Designing a minibinder for a pentapeptide repeat protein

The target, a pentapeptide repeat-containing protein from Lutibacter sp., or possibly one domain of it: MKDLFFDDETYEKVNFSVKKFEKAEYDTCTFINCAFVNVDLSNSSFTECEFISCNFSNANLKNTALKNVTFKSCKLVGIQFNECDKFLLSFNFKDCYLNISSFYKLNLKGIHFKDCKLIEVDFTETNLTNAVFENVDLAETIFKEADLSLADFSSAFNFSINPAINKMKGAKFSQQNFSVLLQDFKIEIIS

The starting binder, 63 residues long: GSEAVFERVEARFPEELAGIPSAQSIRARAARVVRAVDPDGLLTDDQKDRIEDLVDEVIDEVQ

Folding the sequences together gives this model.
């Protein structure tokens, strides 16, 4: 298993692309303005950690454990979260750039995305029950065979969701955006 | 054996997960219990699935 354990540490302005990243169990640690560009995070563990203003471009998260991890103002373009350790996987995102990432087949029950860019994201076969997409750009994001029961899209925009192939009982939309659900019927809506 | 480890995890969940108001915090506490009981990683994939089901039941009660 992992031999290193770090608890309640704060790492500020560390460039882990230059300074060696130690694969370890990190518990209640905070990473502020850190760079993880091209860093191998595989097989590391993060429990109740917070990443603030961090850059994860081309980081490897294979078999990385994330338990109640918060990402704030992070660059996470193209990250394959579906390759993380799936056991009790949990995280939330605020003000993050997540374009082209994947959450394929994950259990994301109760996840919160706030003020995020989720362009071209893959949520195929994802459990998004009770998820909240607060002020989120979902352009070209794929919802296919997902469980969107009770999910809140009322302040999301640019999404395309086919009700025939997703579970949608209790999902929330605004009066301004609910008509997007009718796109495949090729109807004309007159106001 | 691994079934004895599973049973110890299962027995701790009612008290350890009680009163936690969010799905993400419930998952983190469950993970801490598992780490404490199974430090050597003896749980099988099937047992991890059963743990996920127990945790999801707790989450359903608070959502």
């Amino acid at each position: 298993m992992k031999d290193l354990f770090f608890d309640d540490e704060t790492y500020e302005k560390v460039n882990f692309s230059v300074k060696k990243f130690e694969k370890a169990e990190y518990d209640t640690c905070t990473f502020i303005n850190c760079a993880f560009v091209n860093v191998d995070l595989s097989n590391s563990s993060f429990t109740e950690c917070e990443f603030i203003s961090c850059n994860f471009s081309n980081a490897n998260l294979k078999n990385t454990a994330l338990k109640n991890v918060t990402f704030k103002s992070c660059k996470l373009v193209g990250i394959q979260f579906n390759e993380c350790d799936k056991f009790l996987l949990s995280f939330n995102f605020k003000d993050c750039y997540l374009n082209i990432s994947s959450f394929y087949k994950l259990n994301l029950k109760g996840i919160h995305f706030k003020d995020c860019k989720l362009i071209e994201v893959d949520f195929t076969e994802t459990n998004l029950t009770n998820a909240v997409f607060e002020n989120v750009d979902l352009a070209e994001t794929i919802f296919k065979e997902a469980d969107l029961s009770l999910a809140d899209f009322s302040s999301a925009f640019n999404f395309s969701i086919n009700p025939a192939i997703n579970k949608m009982k209790g999902a929330k939309f605004s009066q301004q955006n609910f008509s997007v659900l009718l796109q495949d019927f090729k109807i004309e809506i007159i106001s | 054996g691994s079934e004895a480890v599973f049973e110890r995890v299962e027995a701790r969940f009612p008290e350890e997960l009680a009163g936690i108001p969010s799905a993400q915090s419930i998952r983190a506490r469950a993970a801490r219990v598992v780490r404490a009981v199974d430090p050597d990683g003896l749980l099988t994939d099937d047992q991890k699935d059963r743990i996920e089901d127990l945790v999801d039941e707790v989450i359903d009660e608070v959502q």

The site spans strands and loops of the target. It includes an acidic patch (Glu25, Asp27, Glu48), a hydrophobic pair (Phe87, Leu88), a polar stretch (Asn68, Ser90, Asn92) and two lysines (Lys67, Lys109). The binder faces it with its second and third helices. All structures here are computed, and each change is judged from a predicted interface, with nothing measured. Each round applies its swaps to the running best, initially the starting binder, and is compared with it.

1. What happens with histidine in place of both Gln24 and Gln63? Gln24, in helix 2, rests against the target's Asn68 and Ser90 and hydrogen-bonds to the Phe91 backbone, while the terminal Gln63 hydrogen-bonds to target Asn130. The modelled interface deteriorates. Both histidines only graze the target and the hydrogen bonds are gone, perhaps because a rigid ring cannot copy the reach of a flexible amide.

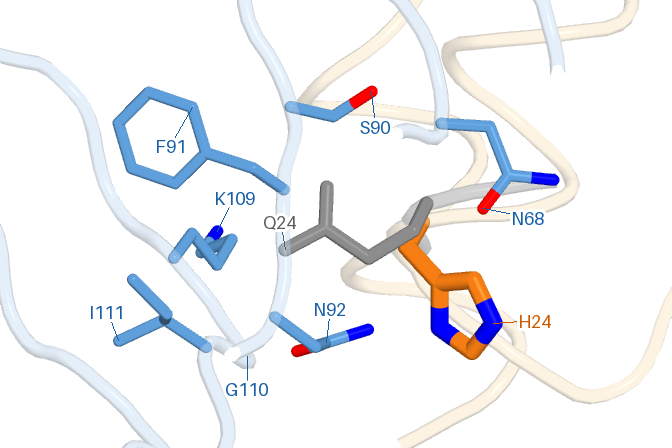
Histidine in place of Gln24 near target Asn68, Ser90 and Phe91, with the old side chain gray, the new one orange and target residues blue. Each close-up shows one of several predicted models, with close polar atoms joined by dashes; some don't hold up in repeat predictions, and the text doesn't count them.

2. How does the binder fare with isoleucine in place of Val34 and glutamate in place of Lys48? The original residues, in helices 2 and 3 respectively, both lie against the target's Phe87. This variant ranks lower. Both replacements still touch that ring, so the contacts do not explain the drop.

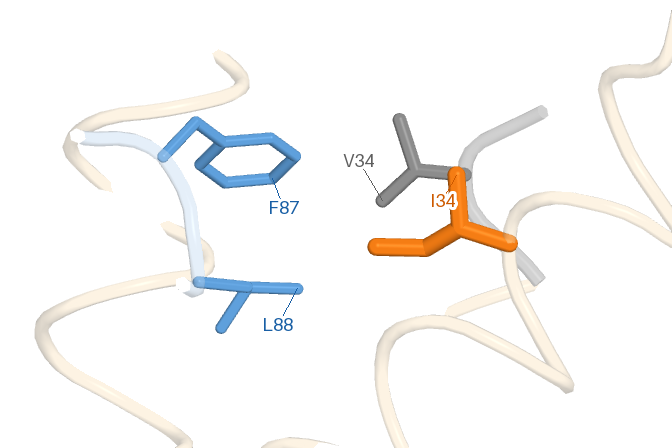
Isoleucine in place of Val34, beside target Phe87 and Leu88.

3. What does leucine in place of Pro39 do? The proline sits in the loop between helices 2 and 3, with no lasting target contact. The swap is expected to hurt. Leucine makes no lasting contact either, so the cause may be internal: proline restricts the backbone and could help hold the helices in position.

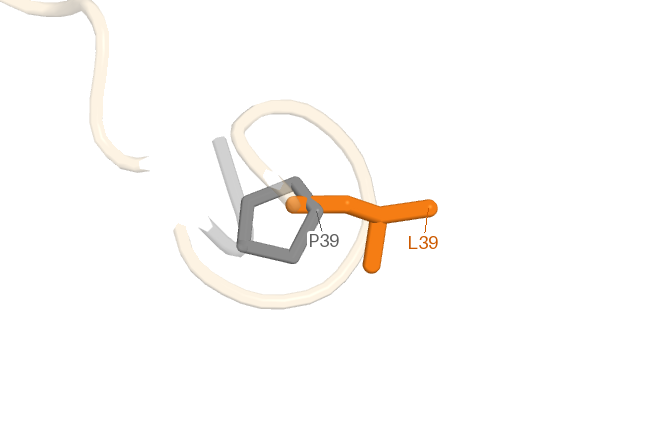
Leucine in place of Pro39, with no target residue close enough to draw.

4. What about methionine in place of Lys48, which leans on the target's Phe87? The swap is predicted to be tolerated, with no clear gain, and the running best stands. Methionine keeps the contact, suggesting that the ring needs the hydrocarbon stretch of lysine more than its charge. Elsewhere, binder Gln24 gains a hydrogen bond to the target's Lys109 backbone, and binder Ala30 eases off target Leu88.

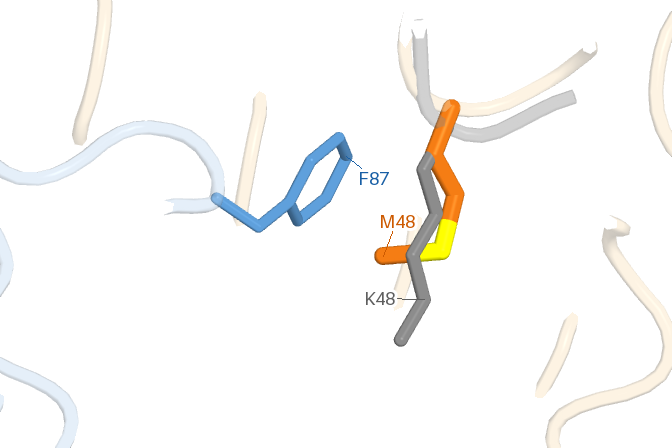
Methionine in place of Lys48, next to target Phe87.

5. What follows from phenylalanine in place of Pro39 and leucine in place of Glu52? Pro39 lies off the interface, while Glu52, in helix 3, touches the target's Phe87 and Leu88 and hydrogen-bonds to the Leu88 backbone. Predicted affinity is far lower. The binder can no longer be placed with confidence, so its contacts cannot be read. Losing the proline is costly alone, but leucine may add to the damage.

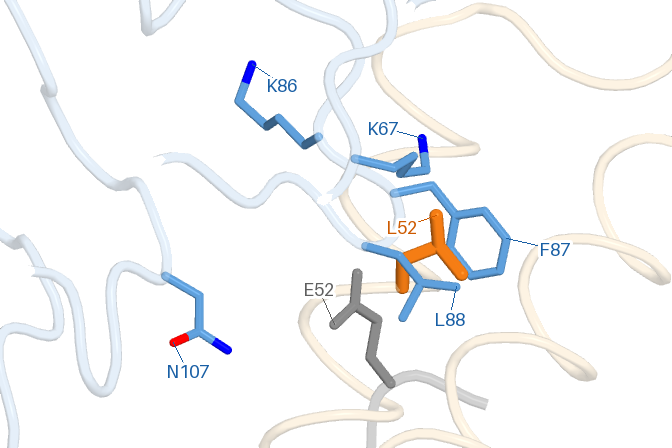
Leucine in place of Glu52, laid onto the earlier pose near target Phe87 and Leu88.

6. How do lysine in place of Gln24 and glutamine in place of Asp40 play out? Gln24 bonds to the target's Phe91 backbone, and Asp40 is a loop residue with no regular target partner. The pair is predicted to be very damaging. Lysine bonds instead to target Asn68 and Thr70, and Gln40 stays clear of the target. A long, charged side chain may suit this polar stretch poorly, or the binder's loop may miss its aspartate.

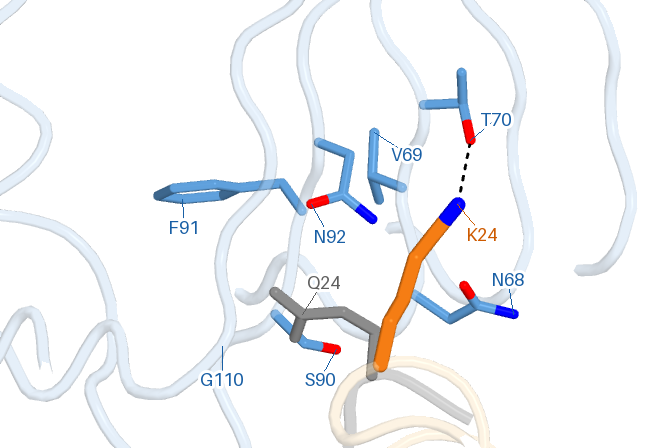
Lysine in place of Gln24, among target Asn68, Thr70, Phe91 and Asn92.

7. What is the effect of glutamate in place of the binder's Arg27, a helix 2 residue lying against target Ser90? The modelled interface deteriorates sharply, and no reliable pose emerges. This lone swap marks the position as sensitive. Glutamate shortens the side chain and reverses its charge, which could be unwelcome on a helix that also faces the target's acidic patch.

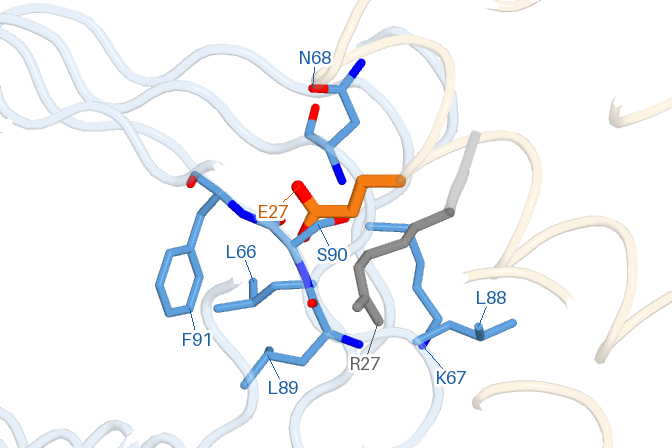
Glutamate in place of binder Arg27, laid onto the earlier pose near target Leu88, Leu89 and Ser90.

8. What comes of tyrosine in place of Arg32 and isoleucine in place of Pro39? Arg32, in helix 2, forms salt bridges with the target's Asp27 and Glu48, while Pro39 has no settled contact. The variant ranks far lower, and its placement on the target is uncertain. Neutral tyrosine cannot form salt bridges, a plausible cause, though the proline is lost here too.

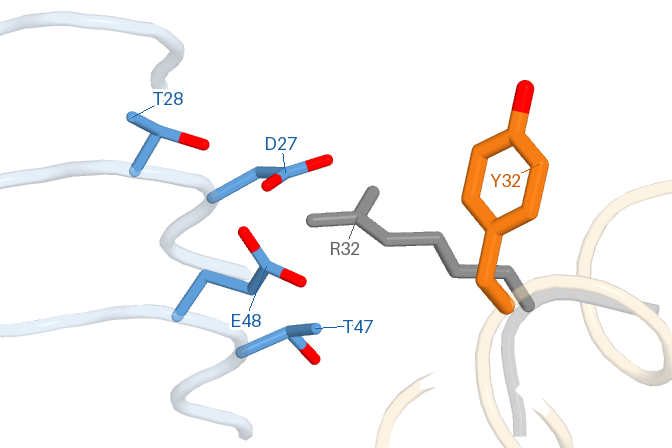
Tyrosine in place of Arg32, with target Asp27, Thr28, Thr47 and Glu48.

9. How does helix 3 respond to aspartate in place of Glu52 and tyrosine in place of Asp56? Glu52 meets the target's Phe87 and Leu88, and Asp56 hydrogen-bonds to target Asn107. Predicted affinity is lower. Asp52 keeps the Phe87 contact and the bond to the Leu88 backbone, but packs less against Leu88. Tyr56 lies against Asn107 without bonding to it, so trading a polar partner for bulk may be the cost.

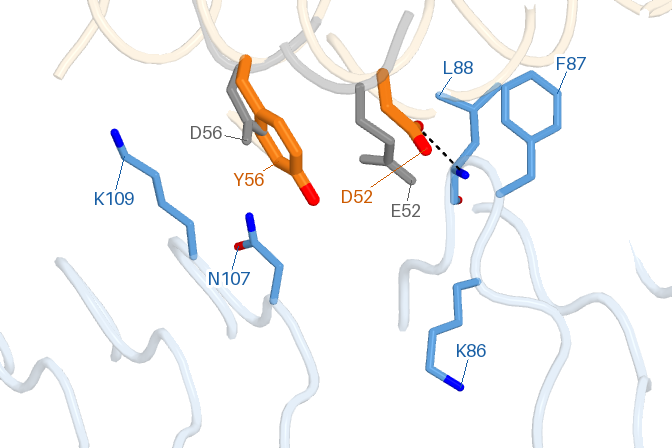
Aspartate in place of Glu52 and tyrosine in place of Asp56, near target Phe87, Leu88 and Asn107.

10. What happens with glutamine in place of the binder's Arg27 and leucine in place of its Arg32? The first arginine touches target Ser90, and the second pairs with target Asp27 and Glu48. The swaps are expected to hurt badly, and leave no trustworthy pose. Their effects cannot be separated, but the result fits rounds 7 and 8 in suggesting that this helix relies on long, positive side chains.

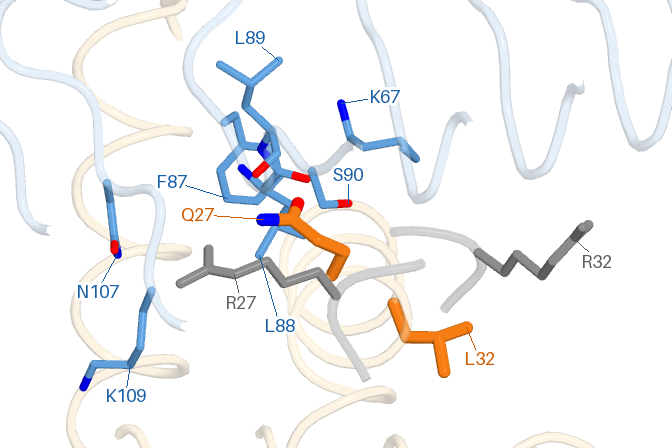
Glutamine in place of binder Arg27 and leucine in place of Arg32, laid onto the earlier pose with target Lys67, Leu88 and Ser90 drawn.

11. What does asparagine in place of Gln24 do? The glutamine contacts the target's Asn68, Ser90 and Phe91 backbone. The modelled interface improves, and this variant becomes the running best. Asparagine keeps those contacts and adds a hydrogen bond to target Asn92, so the same amide on a shorter stem seems to fit better. Elsewhere, binder Arg35 loses its salt bridge to target Glu25.

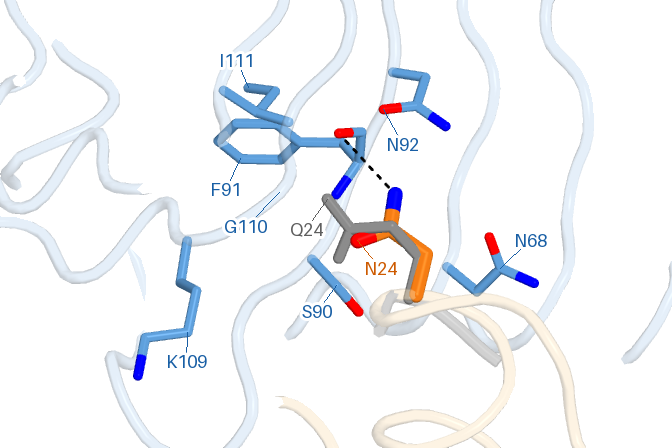
Asparagine in place of Gln24, among target Asn68, Ser90, Phe91 and Asn92.

12. What about histidine in place of Asn24 and tryptophan in place of Glu52? Asn24 bonds to the target's Phe91 and Asn92, and Glu52 to the Leu88 backbone. The variant ranks much lower. Histidine bonds to target Asn92 and the Gly110 backbone, while tryptophan spreads over target Lys86, Phe87, Leu88 and Asn107 without the old hydrogen bond. Despite the wider contact, either ring may crowd the interface.

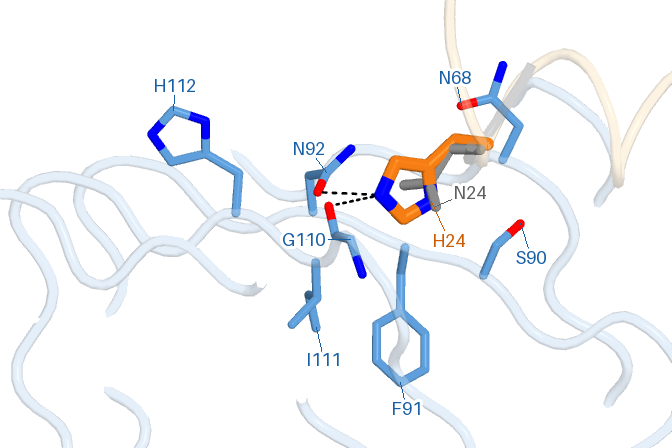
Histidine in place of Asn24, near target Asn68, Phe91, Asn92 and Gly110.

13. How do glycine in place of Ala30 and arginine in place of Lys48 fare? Ala30, in helix 2, just brushes the target's Leu88, and Lys48 rests on target Phe87. The pair is predicted to be damaging. Those contacts persist, while binder Arg35 switches from target Asp27 to Glu25. The contacts give no clear cause, though glycine can loosen a helix.

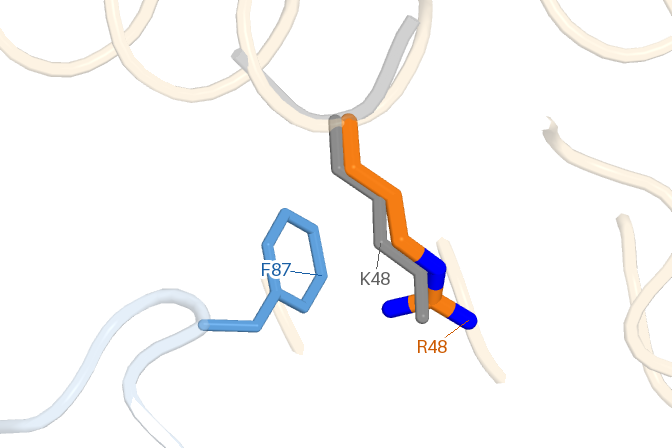
Arginine in place of Lys48, beside target Phe87.

14. What results from alanine in place of Asn24 and leucine in place of Ile51? Asn24 bonds into the target's polar stretch, and Ile51, in helix 3, sits against target Phe87. Predicted affinity is lower. Leucine keeps its contact, but alanine reaches only target Asn68, and binder Arg35 again switches from target Asp27 to Glu25. The missing amide is a plausible cause, although leucine's different shape could also count.

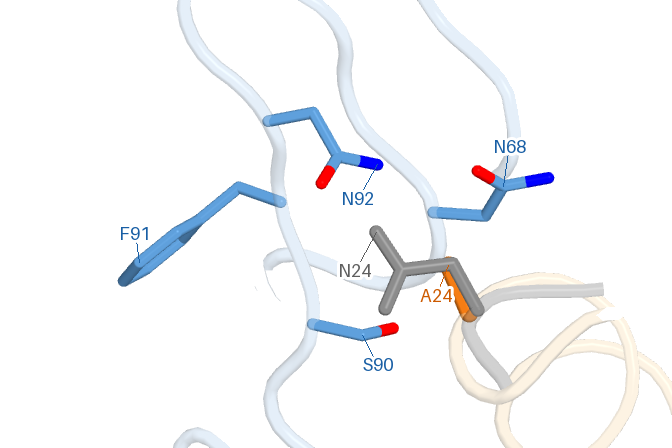
Alanine in place of Asn24, with target Asn68, Ser90, Phe91 and Asn92.

15. What happens with glycine in place of Ala31 and alanine in place of Glu52? Ala31, in helix 2, touches the target's Lys67, and Glu52 meets target Phe87 and Leu88. The swaps are predicted to be advantageous, and both join the running best. The new residues only skim the target. Binder Asn24 loses its hydrogen bonds, and binder Arg35 moves from target Asp27 to Glu25. Lost contacts do not explain a gain, but smaller side chains may let the helices settle more comfortably.

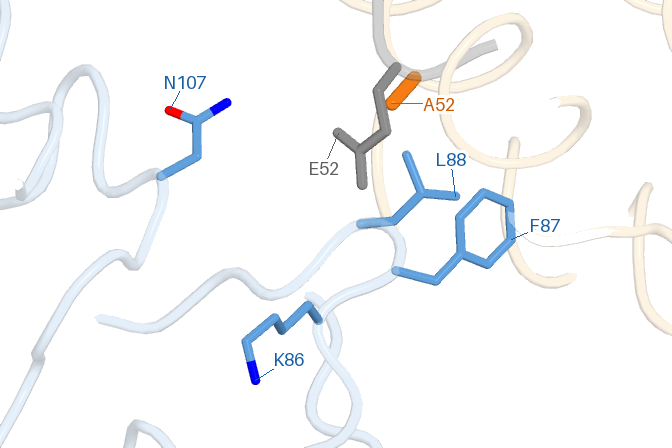
Alanine in place of Glu52, near target Phe87 and Leu88.

16. What is the effect of arginine in place of Ser25? This helix 2 serine lies just within reach of the target's Glu48 and Asn68. The variant ranks lower. Arginine touches them just as lightly and forms no salt bridge, so the contacts leave the drop unexplained. A positive charge near an acid is apparently not enough.

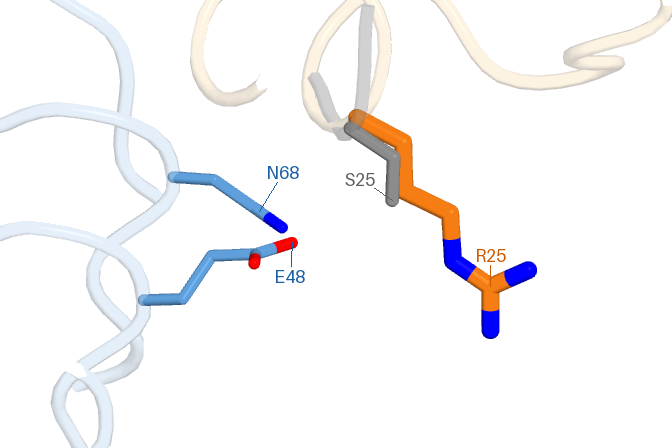
Arginine in place of binder Ser25, near target Glu48 and Asn68.

17. What does methionine in place of Arg35 do? This helix 2 arginine lies along the target's Glu25 and forms a salt bridge with it. The modelled interface deteriorates greatly. Methionine still touches Glu25 but cannot pair with its charge. With no other swap involved, the positive charge is probably what counts here.

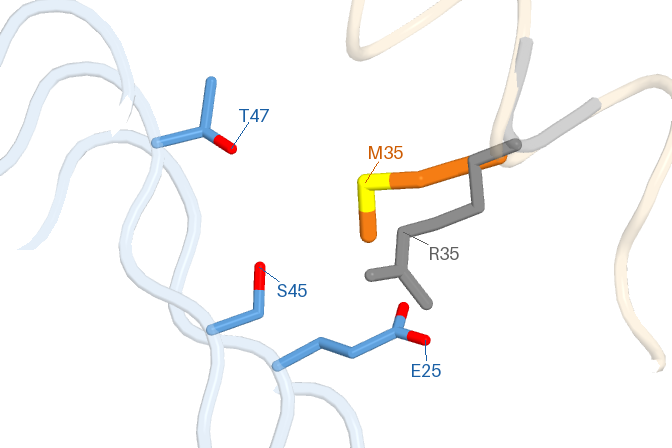
Methionine in place of Arg35, with target Glu25, Ser45 and Thr47.

18. What comes of aspartate in place of Ser22 and leucine in place of Gln47? Neither Ser22, in the loop before helix 2, nor Gln47, in helix 3, holds a contact with the target. Predicted affinity is higher, and the running best takes both swaps. The new residues also stay off the target, while binder Arg35 packs less against target Glu25 but regains a salt bridge to target Asp27. The effect may be indirect, since aspartate can cap the start of a helix and leucine favors helical structure.

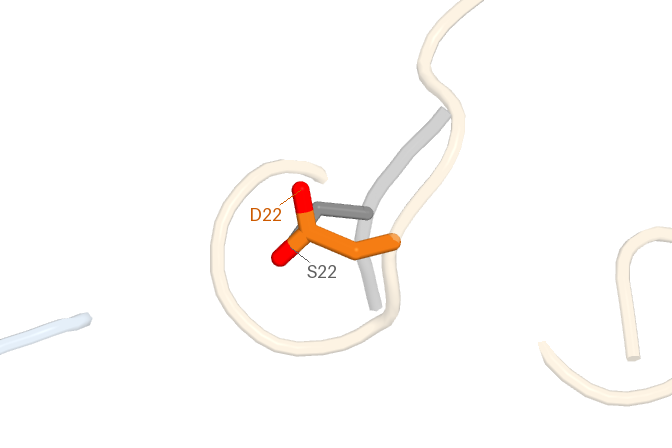
Aspartate in place of Ser22, with no target residue close enough to draw.

The best design overall comes from round 18 and carries Asp22, Asn24, Gly31, Leu47 and Ala52. It ranks far higher than the starting binder, and its interface is predicted with confidence.

Its sequence: GSEAVFERVEARFPEELAGIPDANSIRARAGRVVRAVDPDGLLTDDLKDRIADLVDEVIDEVQ

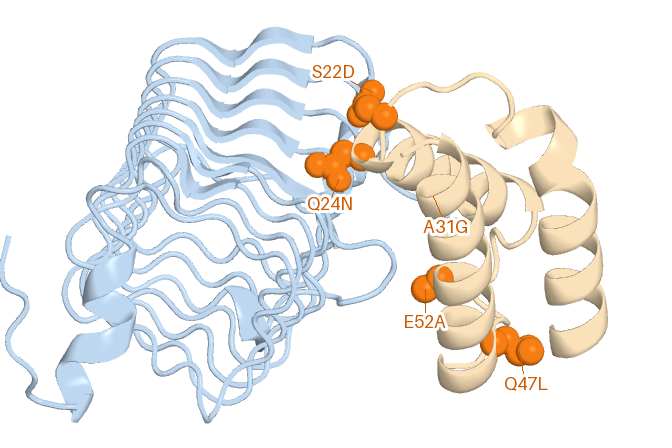
The whole final complex, with the target pale blue, the binder pale orange and side chains that differ from the start as orange spheres.

Against this target, the predictions favor arginines along helix 2. Binder Arg35 pairs with target Glu25 and Asp27, and binder Arg32 with target Asp27 and Glu48. Binder Arg27 finishes against target Leu88. The evidence is firmest for positions 27 and 35, which were each changed alone. At binder position 24, facing target Asn68 and Ser90, the small amide of asparagine is preferred, even though its hydrogen bonds do not persist.

The target's hydrophobic pair is covered by aliphatic side chains: binder Val34, Ile51 and the stem of Lys48 meet Phe87, and binder Val55 meets Leu88. Methionine is tolerated at binder position 48. Binder Asp60 pairs with target Lys109, though neither it nor Val55 was varied. Small residues at binder positions 31 and 52 are favored as a pair, as are Asp22 and Leu47 away from the interface.

The predictions argue against removing those arginines, adding another at binder position 25, or replacing the loop's Pro39. Variants with histidine, lysine or alanine at binder position 24, or with leucine, aspartate or tryptophan at 52, also rank lower, though each carries a second swap that may be responsible.